Exploring a minibinder against proteasome subunit beta

The target was a eukaryotic proteasome subunit beta: MQAPQLPTSQVEQPKESRFSPYQNNGGTCLALAGADFCIIAADSRLSLGYSILSRNTPKVAQLTTKTCIASSGCNADMVTLQKYLKFKIQMYLHQHGKEMSTPAVAQMLATTLYHRRFFPYYTFNIVGGLDQNGEGCVFSYDAIGCFERLKYTVSGSGHALIEPFLDNLVAYKNTDNKPTIERSCDETLELVKDIFSSAGERDIYTGDFVDIYIIDKNGTRYEQFPLKKD

The starting minibinder was: QPFDLSDSEFQFMKKMLQELVEEMAEEDLSEEEVESLVDMLYEMVSEMNLSSEQRQELIALIDQALKAYKKKRKKKKRHHH

Co-folded model of the target and the binder:
């Protein structure tokens, strides 16, 4: 009985008298913040029930040279939300002559989601990038715009599988004298690939490809990593 | 802050909206996606500090986009029976 049941009941049999506009399209989104980089990624599988509707549908989008967003939940709401954000970011660039910063994008997303709090976008968003100091940052959202800055986060169908591993491998929750938790960007990228490979073996809604954006002082680069065919 | 638009900013916003309308016509968006996007655009326009003429112009662009999408979708339905 999770967030995917807004705004309708999850019991299907009494729904003949109404149509729910929300679909749970599956998929998994992940981001990790390094000292001077951010990696944000999502699988490319679009599902409805047990059917795969698409194997190469992007859930991660670049918003600025230093900021990306990843969204899970309802794909139709994701498309609308991400297009609206891009529109607002372009207006900001025109008005101010400079790109919106990652924290500013994060605040704008929170305001945008909260504006619809009584009829929410059914999306679980992650904003990742570099802040004004060039430090990696990740922001995690609920559907109505409550958010926090984190060193890592995961959302979507693979959340329960992945989060405990990140808590152990990235946060070192059981380590009491680890003075530096430093993975290079390349090491973090390999960790992301390993995480999605593991999730793809266990979560039927995570699969096909992983779209990965790597954000550092030199800009944003993209690669796609194929998952094992299932 | 409310959107107090100069003439230059209004023309840029109008251009951006026209480009979005063209994207909607070219993309294979579902009826749900278009309705959600159009609703968001109407809300954005209603919150802006626009003259009556500016607001009417932007609303007309959004209305034209929705009508063009519905016309195109109706043709697709006739071919798919």
């Amino acid at each position: 009985m999770q967030a995917p049941q807004l705004p309708t009941s999850q019991v299907e049999q009494p729904k003949e008298s109404r149509f729910s506009p929300y679909q749970n399209n599956g998929g998994t989104c992940l981001a990790l913040a390094g000292a001077d980089f951010c990696i944000i990624a999502a699988d490319s599988r679009l599902s409805l029930g047990y059917s795969i509707l698409s194997r190469n549908t992007p859930k991660v989008a670049q918003l600025t040279t230093k900021t990306c967003i990843a969204s899970s939940g309802c794909n139709a709401d994701m498309v609308t939300l991400q297009k609206y954000l891009k529109f607002k970011i372009q207006m900001y660039l025109h008005q101010h002559g400079k790109e919106m910063s990652t924290p500013a994008v994060a605040q704008m997303l929170a305001t945008t989601l909260y504006h619809r709090r009584f009829f929410p976008y059914y999306t679980f968003n992650i904003v990742g990038g570099l802040d004004q100091n060039g430090e990696g940052c990740v922001f995690s959202y609920d559907a109505i715009g409550c958010f926090e800055r984190l060193k890592y986060t995961v959302s979507g169908s693979g959340h329960a599988l992945i989060e405990p591993f990140l808590d152990n491998l990235v946060a070192y929750k059981n380590t009491d004298n680890k003075p530096t938790i430093e993975r290079s960007c390349d090491e973090t990228l390999e960790l992301v690939k390993d995480i999605f490979s593991s999730a793809g073996e266990r979560d039927i809604y995570t699969g096909d490809f992983v779209d990965i954006y790597i954000i550092d002082k030199n800009g944003t680069r993209y690669e796609q990593f194929p998952l094992k065919k299932d | 802050q409310p959107f107090d638009l100069s003439d230059s900013e209004f023309q840029f916003m109008k251009k951006m909206l026209q480009e979005l309308v063209e994207e909607m016509a070219e993309e294979d968006l579902s009826e749900e996606e278009v309705e959600s996007l159009v609703d968001m655009l109407y809300e954005m326009v209603s919150e802006m500090n626009l003259s009556s003429e500016q607001r009417q112009e932007l609303i007309a662009l959004i209305d034209q986009a929705l009508k063009a999408y519905k016309k195109k979708r109706k043709k697709k339905k006739r071919h798919h029976h």

All structures and binding changes described here were predicted computationally, and none was confirmed by measurement.

The first candidate was S52->A, in a binder loop where the serine had no steady contact with the target. With this replacement, engagement looked likely to be preserved. Alanine made no lasting contact either, which probably explained the tie. The starting design remained the parent, the best design so far and the base for the next replacement.

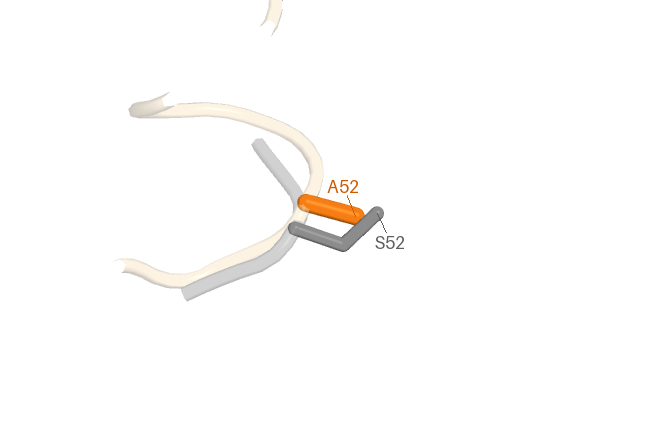
S52->A, with no target residue near enough to draw; close-ups show the old side chain in gray, the new in orange and target residues in blue. These views use one predicted model apiece and draw its polar contacts as dashes; the text follows the consensus of the predictions, so the two can differ.

E32->S removed a glutamate in the binder's second helix that lay near the like-charged target residue D77. With serine in place, predicted binding fell, and the binder could not be placed with confidence. Relieving a repulsion might have been expected to help, so the contacts did not explain the loss. E32 stayed.

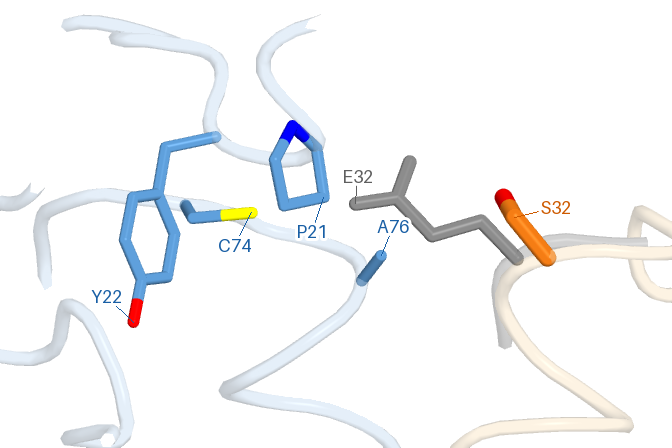
E32->S laid onto the parent's pose, near target P21, Y22, C74 and A76.

M16->L changed a first-helix methionine that rested against target F87 and Q90. The variant was predicted to be far better able to bind. Leucine kept those contacts and also reached target M91. Elsewhere, binder E33 gained a hydrogen bond to target N75 and binder L37 a backbone hydrogen bond to target T80, while binder M40 lost touch with target Y121. Leucine, less flexible than methionine, may have fitted this largely nonpolar patch more snugly. This candidate became the parent.

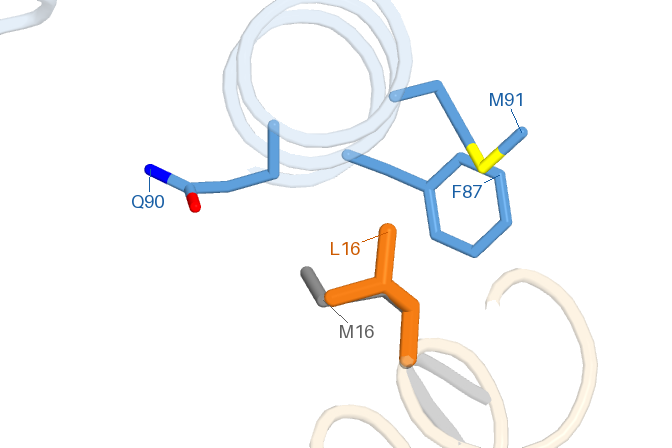
M16->L beside target F87, Q90 and M91, with the old binder laid onto the new pose.

Next came R55->Q, in the binder's third helix, where arginine had no persistent target contact. Computed binding went down. Glutamine formed no steady contact either, leaving no evident cause at the interface, and R55 was kept.

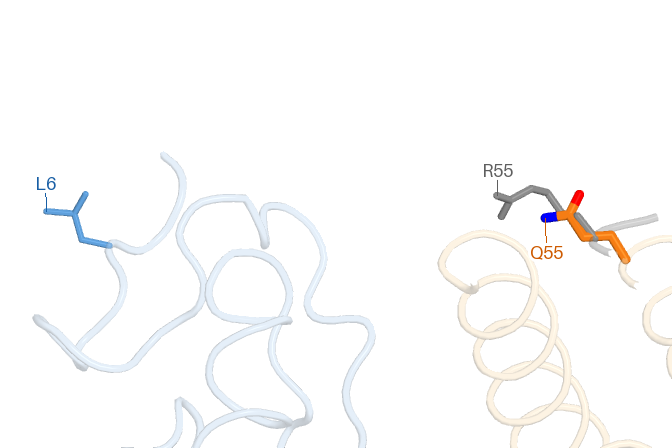
R55->Q near target L6.

L20->Y put a tyrosine in the binder's first helix, where leucine had leaned on target K83. Engagement was predicted to be severely impaired, and no reliable arrangement of the complex emerged. The larger ring may have been hard to accommodate against the target's helix. The parent was unchanged.

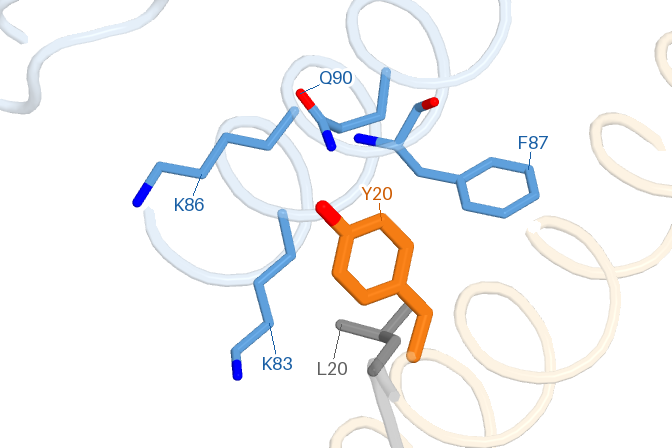
L20->Y with target K83, K86, F87 and Q90.

F12->H swapped the first-helix phenylalanine that lay against target M91 and H94. With histidine there, modelled binding fell sharply and the binder's position became uncertain. A smaller, more polar ring was probably a poor substitute for a broad hydrophobic face, and it was not adopted.

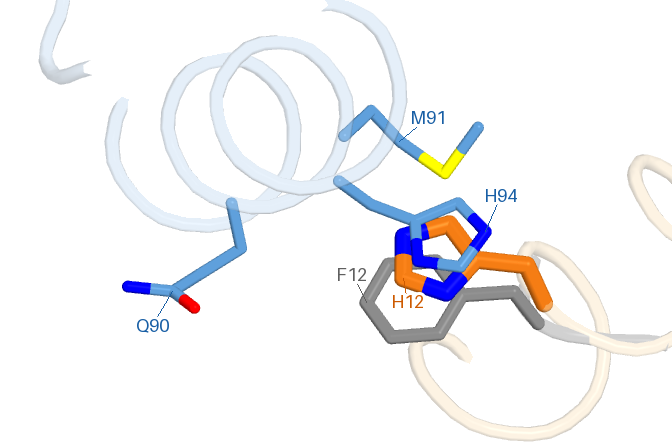
F12->H laid onto the parent's pose, with target Q90, M91 and H94.

F12->K tried lysine at the same contact with target M91 and H94. This variant was predicted to be much less able to bind, and it too lacked a dependable pose. Together, the histidine and lysine results suggested that this spot favored a large nonpolar side chain. F12 remained.

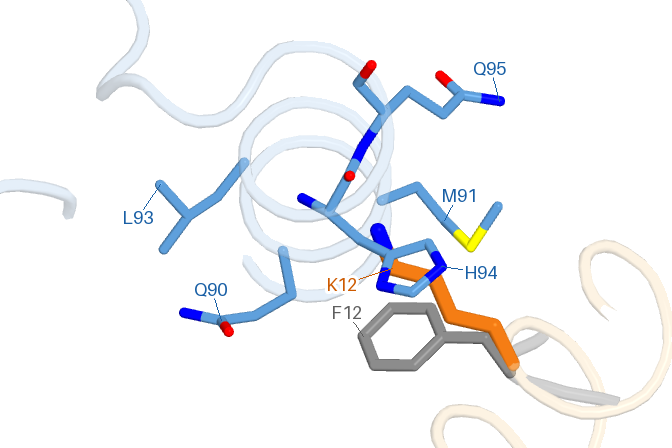
F12->K laid onto the parent's pose, with target Q90, M91, L93, H94 and Q95.

L16->V shortened the binder leucine nestled against target F87, Q90 and M91. Predicted binding went down steeply, with no trustworthy placement on the target. Valine is hydrophobic too, but it has less reach and its branching suits helices less well, so it may have left the patch poorly filled. Leucine was retained.

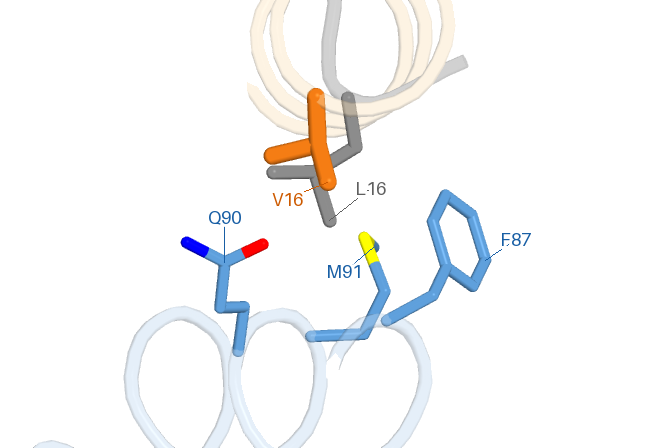
L16->V with target F87, Q90 and M91.

M13->E introduced a charge in the binder's first helix, where methionine had touched target F87 and M91. Engagement was expected to be impaired. The binder adopted a different pose, in which E13 hydrogen-bonded to target Y84 and formed a salt bridge with target R116. Those polar contacts apparently did not make up for the original hydrophobic fit, and M13 stayed.

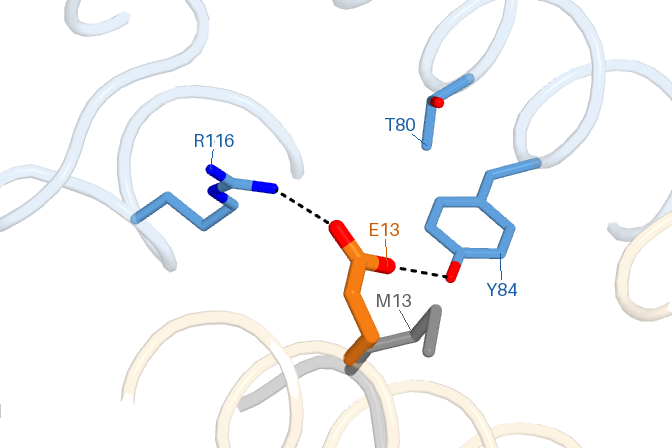
M13->E with target T80, Y84 and R116, the old binder laid onto the new pose.

L16->Q returned to the leucine facing target F87, Q90 and M91. With glutamine in place, computed binding dropped heavily, and the complex could not be modelled confidently. Glutamine has the length but ends in a polar amide. Taken with methionine and valine, it suggested that both nonpolar character and shape mattered here. L16 was kept.

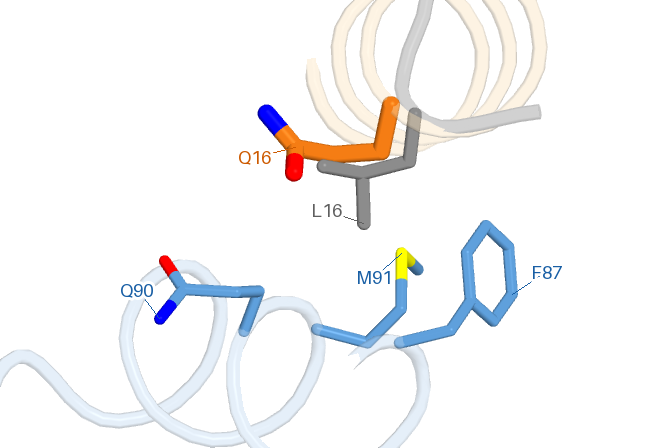
L16->Q with target F87, Q90 and M91.

L20->F placed phenylalanine at the binder's contact with target K83. The variant was predicted to be far less able to bind, again without a convincing pose. Since phenylalanine lacks tyrosine's hydroxyl, ring bulk seemed the likelier problem for both. The parent kept L20.

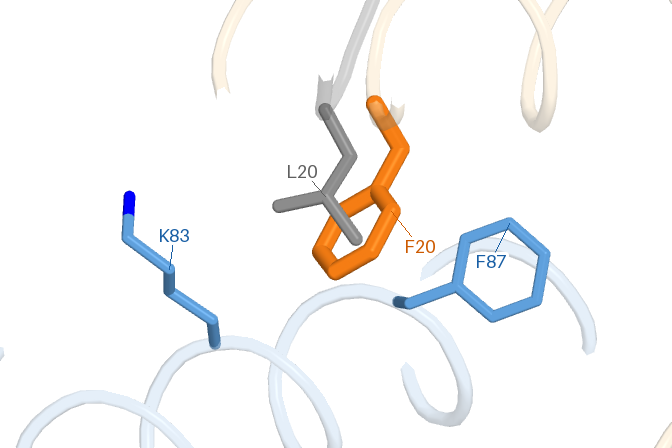
L20->F with target K83 and F87.

E9->D shortened a first-helix glutamate that only grazed target M91 and Q95. Modelled binding went up. Aspartate hydrogen-bonded to target H94 and Q95 and also sat against Q95. The charge was unchanged, so the shorter chain probably held the carboxylate in a better position for these partners. The candidate, carrying D9 and L16, became the parent.

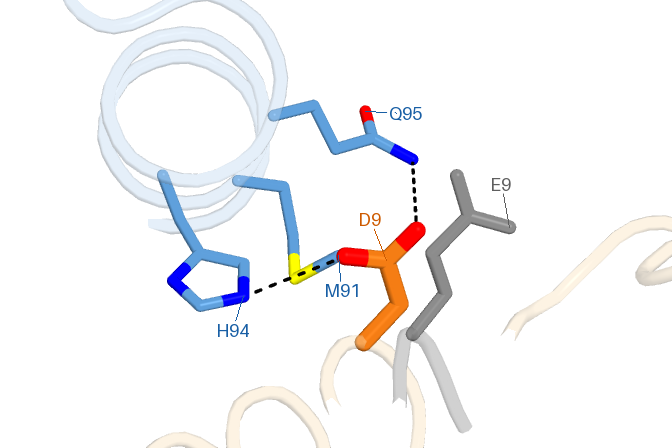
E9->D with target M91, H94 and Q95.

S36->N enlarged a second-helix serine that touched target A76 and hydrogen-bonded to target D77 and T80. Engagement was predicted to suffer greatly. Asparagine merely rested on T80, and the hydrogen bonds from binder D9, E33 and L37 to target Q95, N75 and T80, respectively, also disappeared. Binder L17 and M40 gained packing with target F87 and Y121, and binder E43 a hydrogen bond to target H115, apparently too little to compensate. The larger side chain may have nudged the binder out of its close fit. S36 stayed.

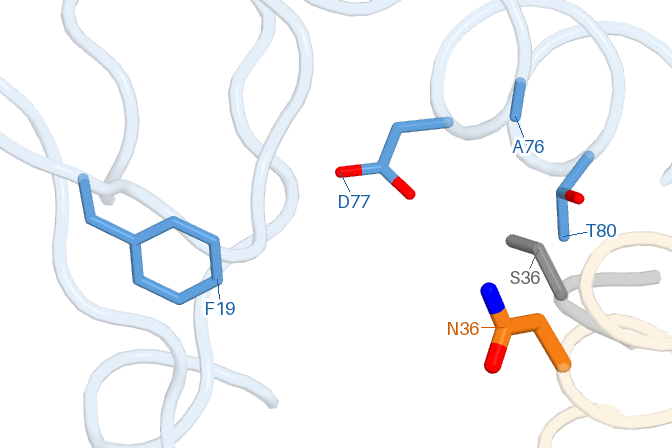
S36->N with target F19, A76, D77 and T80.

D9->L replaced the binder aspartate that hydrogen-bonded to target H94 and Q95. With leucine in place, predicted binding fell a long way and the pose became unreliable. Leucine's side chain cannot make those bonds, which likely accounted for the loss. D9 was retained.

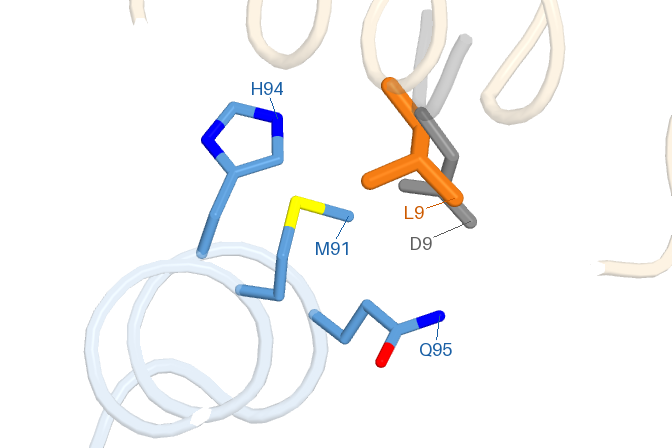
D9->L with target M91, H94 and Q95.

L17->F altered a first-helix leucine that just brushed target F87. The variant was predicted to be about as able to bind as the parent. Phenylalanine settled against F87, and binder L20 regained contact with target K83. There seemed to be room for a ring but little benefit from it, so the parent stood.

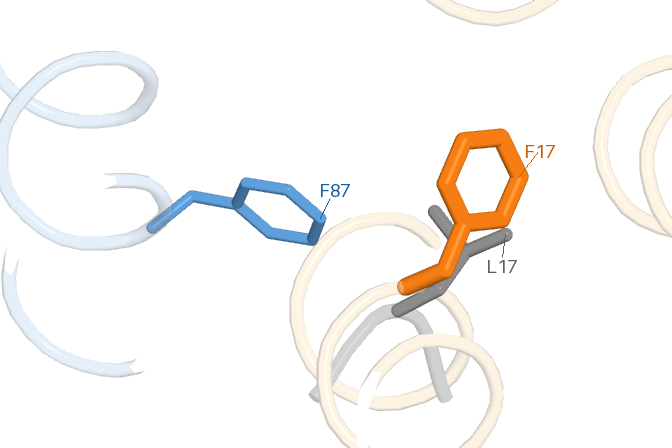
L17->F with target F87.

The best design overall was E9->D/M16->L, predicted to bind far better than the start and with a confidently modelled interface: QPFDLSDSDFQFMKKLLQELVEEMAEEDLSEEEVESLVDMLYEMVSEMNLSSEQRQELIALIDQALKAYKKKRKKKKRHHH

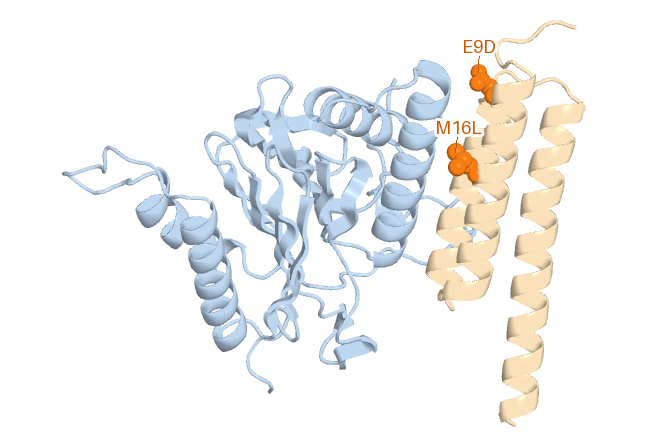
The final complex, with the target in pale blue, the binder in pale orange and the changed side chains as orange spheres.

For this target, the predictions favored nonpolar binder side chains along the helix bearing F87, Q90, M91 and H94: phenylalanine at 12, methionine at 13 and, especially, leucine at 16. Beside them, a short aspartate at binder position 9 suited target H94 and Q95, while a small serine at 36 suited target A76, D77 and T80.

Other contacts in the final model went untested. Binder L37, M40 and M44 covered the target surface around T80, Y84 and F87. Acidic binder residues supplied salt bridges, E23 and E27 to target K83, D39 to R18 and E43 to R116, and binder E33 and E47 hydrogen-bonded to target N75 and H115.

On the binder, the predictions argued against polar replacements at 12, 13 and 16, valine at 16, aromatic rings at 20, leucine at 9 and asparagine at 36. They also favored keeping E32 and R55, for reasons the contacts did not reveal.